The starting design was a 63-residue minibinder, modelled with two helices lying against the bacterial damage-inducible protein DinB. All structures and binding effects described here were inferred by computation, not observed.

Target sequence: MLSKDYRYFILEFPLKGENMKTIFHAFAKYNQSVNLSILELTEPLSEEQIMMKTKAFFPSIFETMFHNLLSDLFWLTRFKGVFPESKALAGSEVISLDLRGLKKEYEPEYKKLFQHRRQADETISQLIGEIDENQLNSAVKYKNFKGDEVEGLLWKILLQWFNHQTHHRGQISVLLDMIDVKNDYSSMMNRI

Starting binder: VSRRDDDRREYRAFLEEVIDDVYERLGELADEEERRRGSRRPSGRSIYRRARRIAERILDQLD

Backbone model:
Amino acid sequence: MLSKDYRYFILEFPLKGENMKTIFHAFAKYNQSVNLSILELTEPLSEEQIMMKTKAFFPSIFETMFHNLLSDLFWLTRFKGVFPESKALAGSEVISLDLRGLKKEYEPEYKKLFQHRRQADETISQLIGEIDENQLNSAVKYKNFKGDEVEGLLWKILLQWFNHQTHHRGQISVLLDMIDVKNDYSSMMNRI
Amino acid sequence: VSRRDDDRREYRAFLEEVIDDVYERLGELADEEERRRGSRRPSGRSIYRRARRIAERILDQLD
């Protein structure tokens, strides 16, 4: 009864067993919704606009969207080992992509990046829907981006994963502003 | 094929993608320096440090 101790109302919700699952469902829904909005904003842009370089470390809309997708595709390959019985991963077309030279494949046909972004988000949403509270509280072993074998709590890994997406979507928002494309996708509440 | 063999193959493919990106960025930096400073060539140790810094920053930003 937290509301009684703090002189304000807290909506009652189950604090046991279901809180993290509900939170990650909201993150997955938000992630897919905003990525779709970004695709709607970028689909009508010219190649010149998508490829326009700035002084940022990820210097274009294309490069930032690619970097964000590459991160997700690598995570999905590691999750094959964590969730060997996942239907979402077994049914996913992007799980079998060869990451080798993928950026160069997209450069002449960058709308293929958009297609794979949609497919990745569908896989992510389905995967999150398969995870239960016990799994979220479990440690998993995986190979990190540096190639080291590490162990971490699944909920911490997923939290980092969605936060990384939001970080780079913020960069994309600024890049869109630089080419006078109005964008407003910071609000989570309208999308969950 | 074992899960361990799949992990190695998938990591190698990912690493090759990062390496290609590093290589392209090094080329861009070399071109920029040529325009600003003329035709001075960086040392092998300088190239290694730049490549390492770029790779580390890419990897840090994936996570």

On the binder's first helix, Y11 and F14 met a hydrophobic patch formed by target L70, F74, L99 and F145, while E16 and D21 paired with target R100 and K103. The second helix ran past target F57 and F58, and the binder's closing residues, Q61, L62 and D63, hydrogen-bonded to the target through their backbone.

Trial 1 made the replacements E24R and I54Y, and relative to the starting design it was predicted to bind better. Binder E24 had sat near the like-charged target E107, so arginine may have relieved a repulsion, although it now approached target K104. Binder Y54 rested against target F57, which isoleucine had only grazed. The pose also shifted, leaving the credit uncertain. This design became the running best.

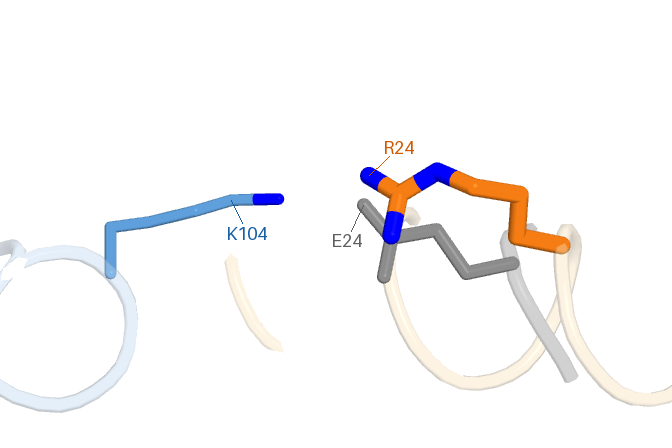
E24R beside target K104, with the old binder laid onto the new pose, the old side chain gray, the new one orange and target residues blue. Only one of the repeated predictions is pictured each time, with dashes for its possible hydrogen bonds; the description keeps to bonds found in a majority of the models.

In trial 2, on the matter of D7S and L62I, predicted binding suffered badly. Binder D7 had formed a salt bridge with target K143, and L62 had occupied a pocket lined by target H67, L70, S71, F74 and F145. The variant could not be placed reliably, so there were no new contacts to interpret. Neither replacement was kept.

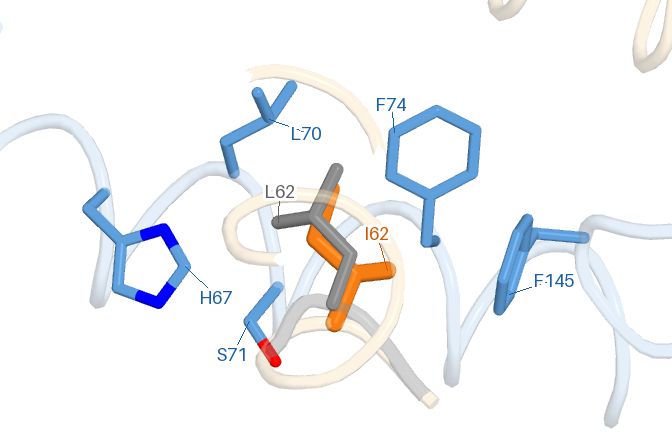
L62I among target H67, L70, S71, F74 and F145.

With Y48R and L62I in trial 3, the modelled association seemed to deteriorate sharply. Binder Y48 had made no lasting target contact, and again no trustworthy pose emerged. Both setbacks shared L62I, but neither tested it alone. The running best stood.

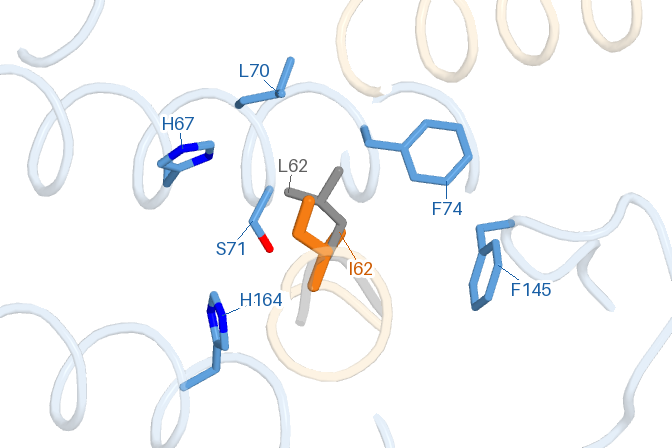
L62I with target H67, L70, S71, F74, F145 and H164.

Trial 4 combined D7S with L29E and was predicted to bind better than the running best. Binder S7 gave up the salt bridge to target K143 and settled against G147, where a small side chain can approach the backbone closely. Binder R4 gained a salt bridge with target D148, perhaps in compensation, while position 29 had no steady contact before or after. Both replacements were carried forward.

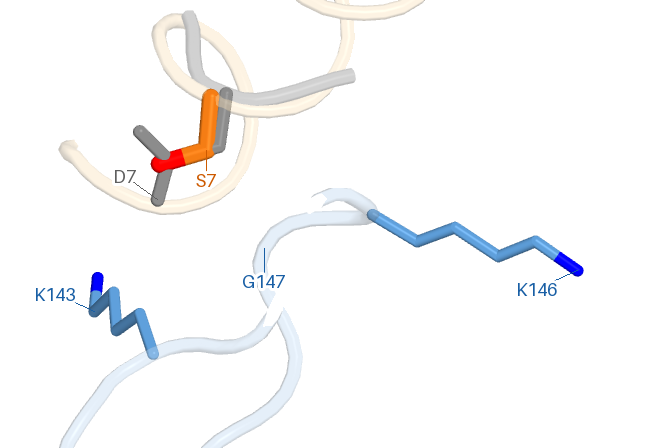
D7S near target K143, K146 and G147.

As for R9D and Y11R in trial 5, computed binding was essentially unaffected. Binder position 9 stayed off the interface. R11 lay against target F145 and K146 as tyrosine had, and hydrogen-bonded to the F145 backbone, suggesting that arginine's long side chain could stand in for the ring. Backbone hydrogen bonds appeared at binder Q61 and L62, but the R4 salt bridge vanished. The pair was not adopted.

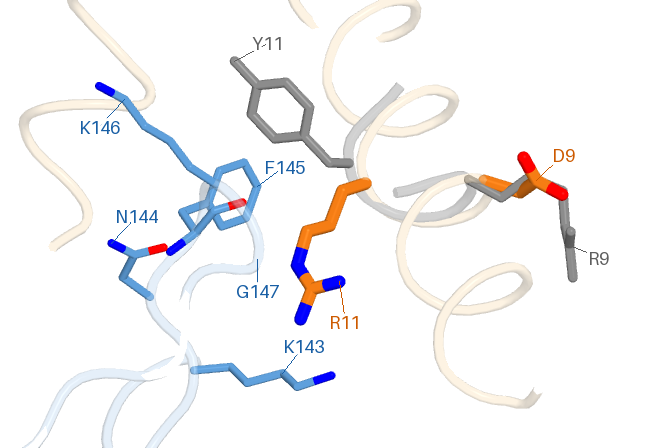
Y11R and R9D with the target stretch from K143 to G147.

With R12E and L62I in trial 6, the modelled association seemed to improve. Binder position 12 had no steady contact in either form. I62 filled the same pocket as leucine and added a hydrogen bond from its backbone to target S71. Binder Q61 gained a similar bond to target H67, and F14 reached target L99. Both replacements were kept. This design contained the very pair that had fared badly in trial 2, now joined by L29E and R12E. The surrounding sequence apparently mattered, though the contacts did not show why.

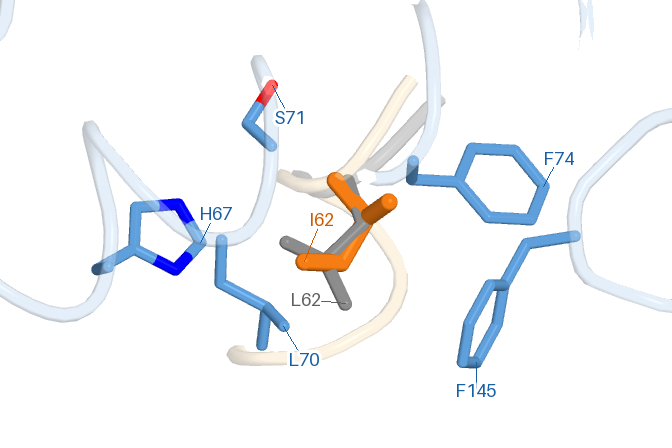
L62I in the pocket of target H67, L70, S71, F74 and F145.

Trial 7 introduced F14E and D60R, and relative to the running best it was predicted to bind far worse. Binder F14 had touched target L70, L99, R100 and F145, whereas glutamate retained only F145. Binder R60 lost the salt bridge that aspartate had made with target K146. Placing a charge on a hydrophobic patch and breaking an ion pair could both have contributed. Both replacements were dropped.

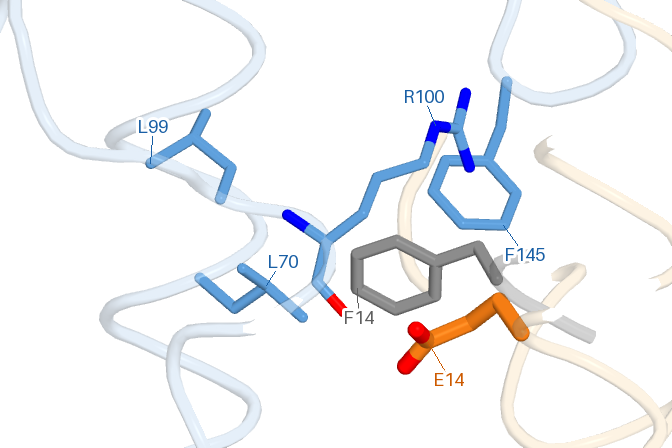
F14E with target L70, L99, R100 and F145.

In the case of R8L and Y11L, trial 8, predicted binding suffered. Binder position 8 only brushed the target either way. L11 kept target F145 but exchanged K146 for K143, and farther off the hydrogen bonds to target H67 and S71 disappeared, although one to W75 formed. Leucine may have fitted this loop less well than the longer tyrosine or arginine, but R8L could not be excluded. Neither was retained.

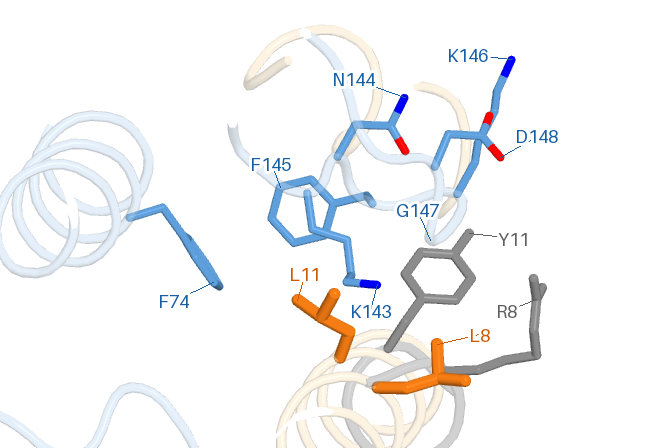
Y11L and R8L with target F74 and the stretch from K143 to D148.

With Q61I and D63N in trial 9, the computed association seemed to deteriorate greatly. Binder I61 touched target H67 but lacked glutamine's contact with F58 and its backbone hydrogen bonds to H67 and H164. Binder D63 had paired with target R78 and hydrogen-bonded to F145 and Q160, whereas neutral asparagine scarcely reached the target. The binder's end had probably lost its anchoring, and the variant was discarded.

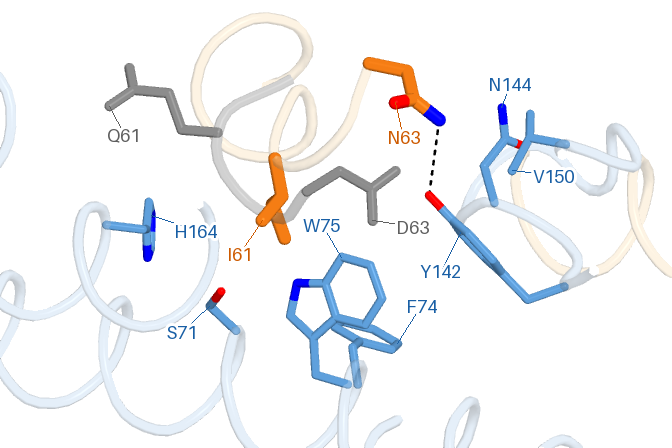
Q61I and D63N with target residues including S71, F74, W75, N144 and H164.

Trial 10, R57Y with Q61H, was predicted to bind far worse than the running best. Binder Y57 leaned on target F57 as arginine had. H61 preserved the backbone bond to target H164 but lost F58 and H67, so the rigid ring may have suited the site less well than flexible glutamine. The replacements were not tested separately, and neither was kept.

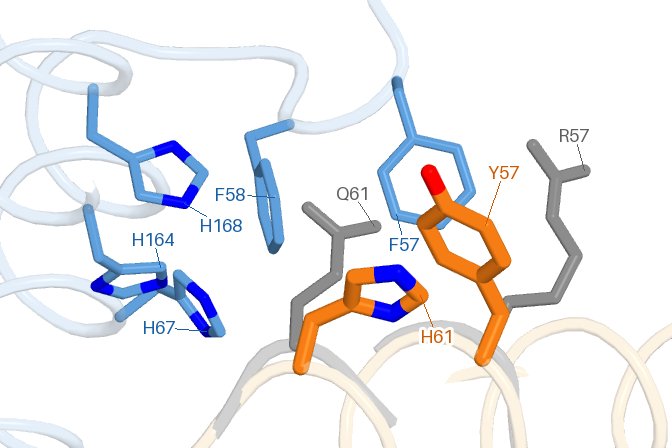
Q61H and R57Y with target F57, F58, H67, H164 and H168.

On the matter of F14A and I62L, trial 11, modelled binding suffered heavily. Binder A14 kept target F145 but no longer reached L70, L99 or R100. L62 remained in its pocket, with its backbone bonding to target R78 instead of S71. As in trial 7, removing the aromatic ring was a plausible cause, though not an isolated one. The running best was unchanged.

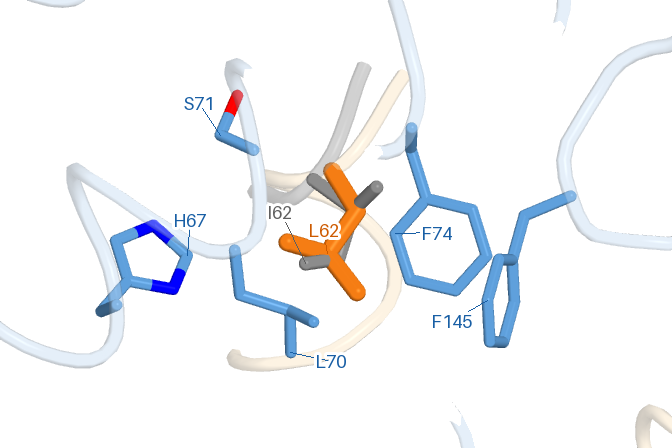
I62L among target H67, L70, S71, F74 and F145.

With I58A and I62L in trial 12, the predicted association seemed to weaken. Binder A58 still touched target F57 and F58, presumably burying less of their rings, while L62 again lacked the backbone bond to target S71. Either change could have accounted for the decline, and both isoleucines stayed.

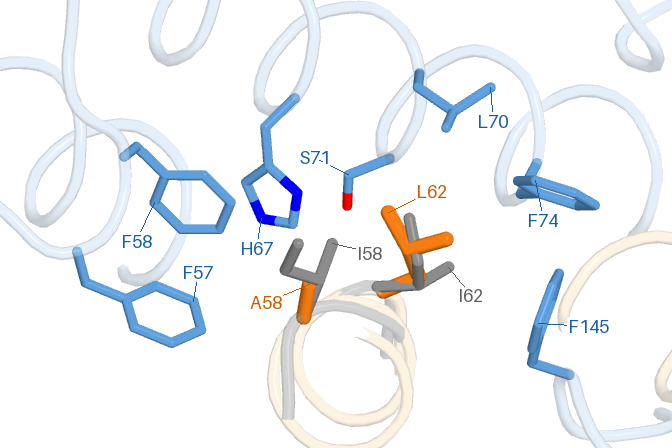
I62L and I58A with target F57, F58, H67, L70, S71, F74 and F145.

Trial 13 brought in Q61Y and D63F, and relative to the running best it was expected to bind far worse. Both rings found partners: binder Y61 met target F57, F58 and H168, and F63 met target F74, W75, N144 and F145. However, the salt bridge to target R78 and the hydrogen bonds to H67 and F145 were gone. Extra packing apparently could not repay these polar losses, and the pair was set aside.

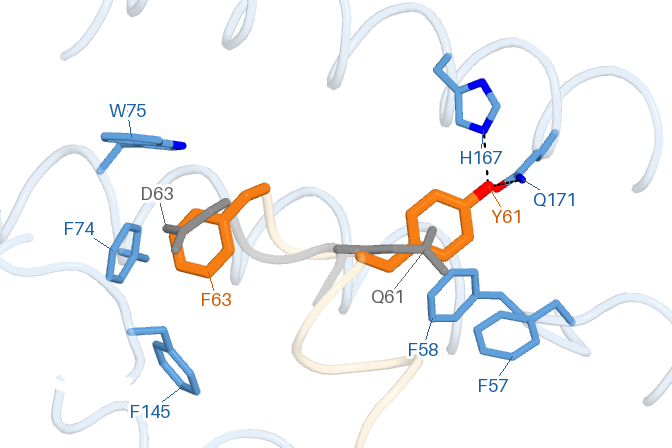
Q61Y and D63F with target residues including F57, F58, F74, W75 and F145.

As for E17D and D63W in trial 14, computed binding suffered. The shorter binder D17 held the salt bridge to target R100 but lost its packing there and the hydrogen bond to the G101 backbone. Binder W63 traded aspartate's polar bonds for the surface phenylalanine had covered, and I62 lost touch with target H67. Reduced reach and lost charge may both have mattered. Neither replacement was kept.

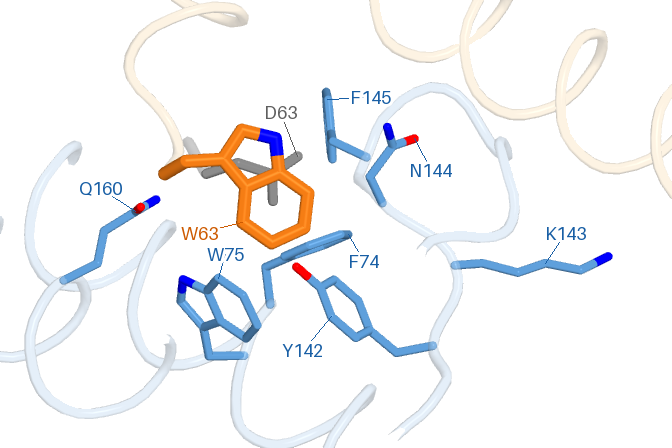
D63W with target residues including F74, W75, N144, F145 and Q160.

With A13E and Y54I in trial 15, the modelled association seemed to hold. Binder E13 formed a salt bridge with target R100, where alanine had simply packed. I54 still lay against target F57 but lacked tyrosine's hydrogen bond to its backbone. The effects may have cancelled, or both may have been small. The running best stood.

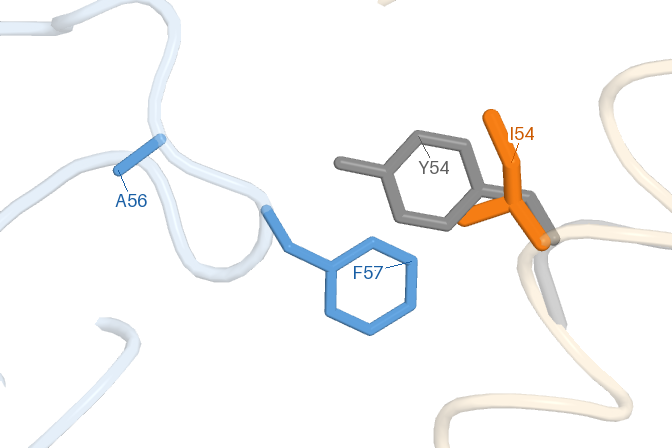
Y54I beside target A56 and F57.

The overall best was therefore the design from trial 6, carrying D7S, R12E, E24R, L29E, I54Y and L62I. It was predicted to bind far better than the start, with a confidently modelled interface.

Final binder: VSRRDDSRREYEAFLEEVIDDVYRRLGEEADEEERRRGSRRPSGRSIYRRARRYAERILDQID

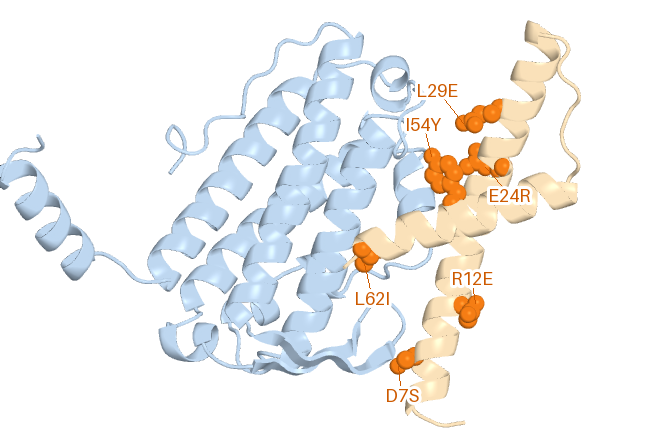
The whole final complex, with the target pale blue, the binder pale orange and side chains that differ from the start as orange spheres.

Although every trial changed two residues together, the predictions favored a recognizable pattern. Its center was hydrophobic: aromatic binder F14 against target L70, L99 and F145, I62 in the adjoining pocket, and bulky I58 on target F57 and F58. Binder position 11 accepted a long side chain, tyrosine or arginine, and position 54 accepted tyrosine or isoleucine. Around this center, the favored design paired binder E17, D21, R24 and D60 with target R100, K103, E107 and K146, respectively, and secured its end with Q61 beside target H67 and H164 and acidic D63 at target R78. The predictions argued against shrinking or charging binder F14, trimming I58, or exchanging Q61 and D63 for larger or more hydrophobic residues, and they favored I62 only in a design that also carried E12 and E29.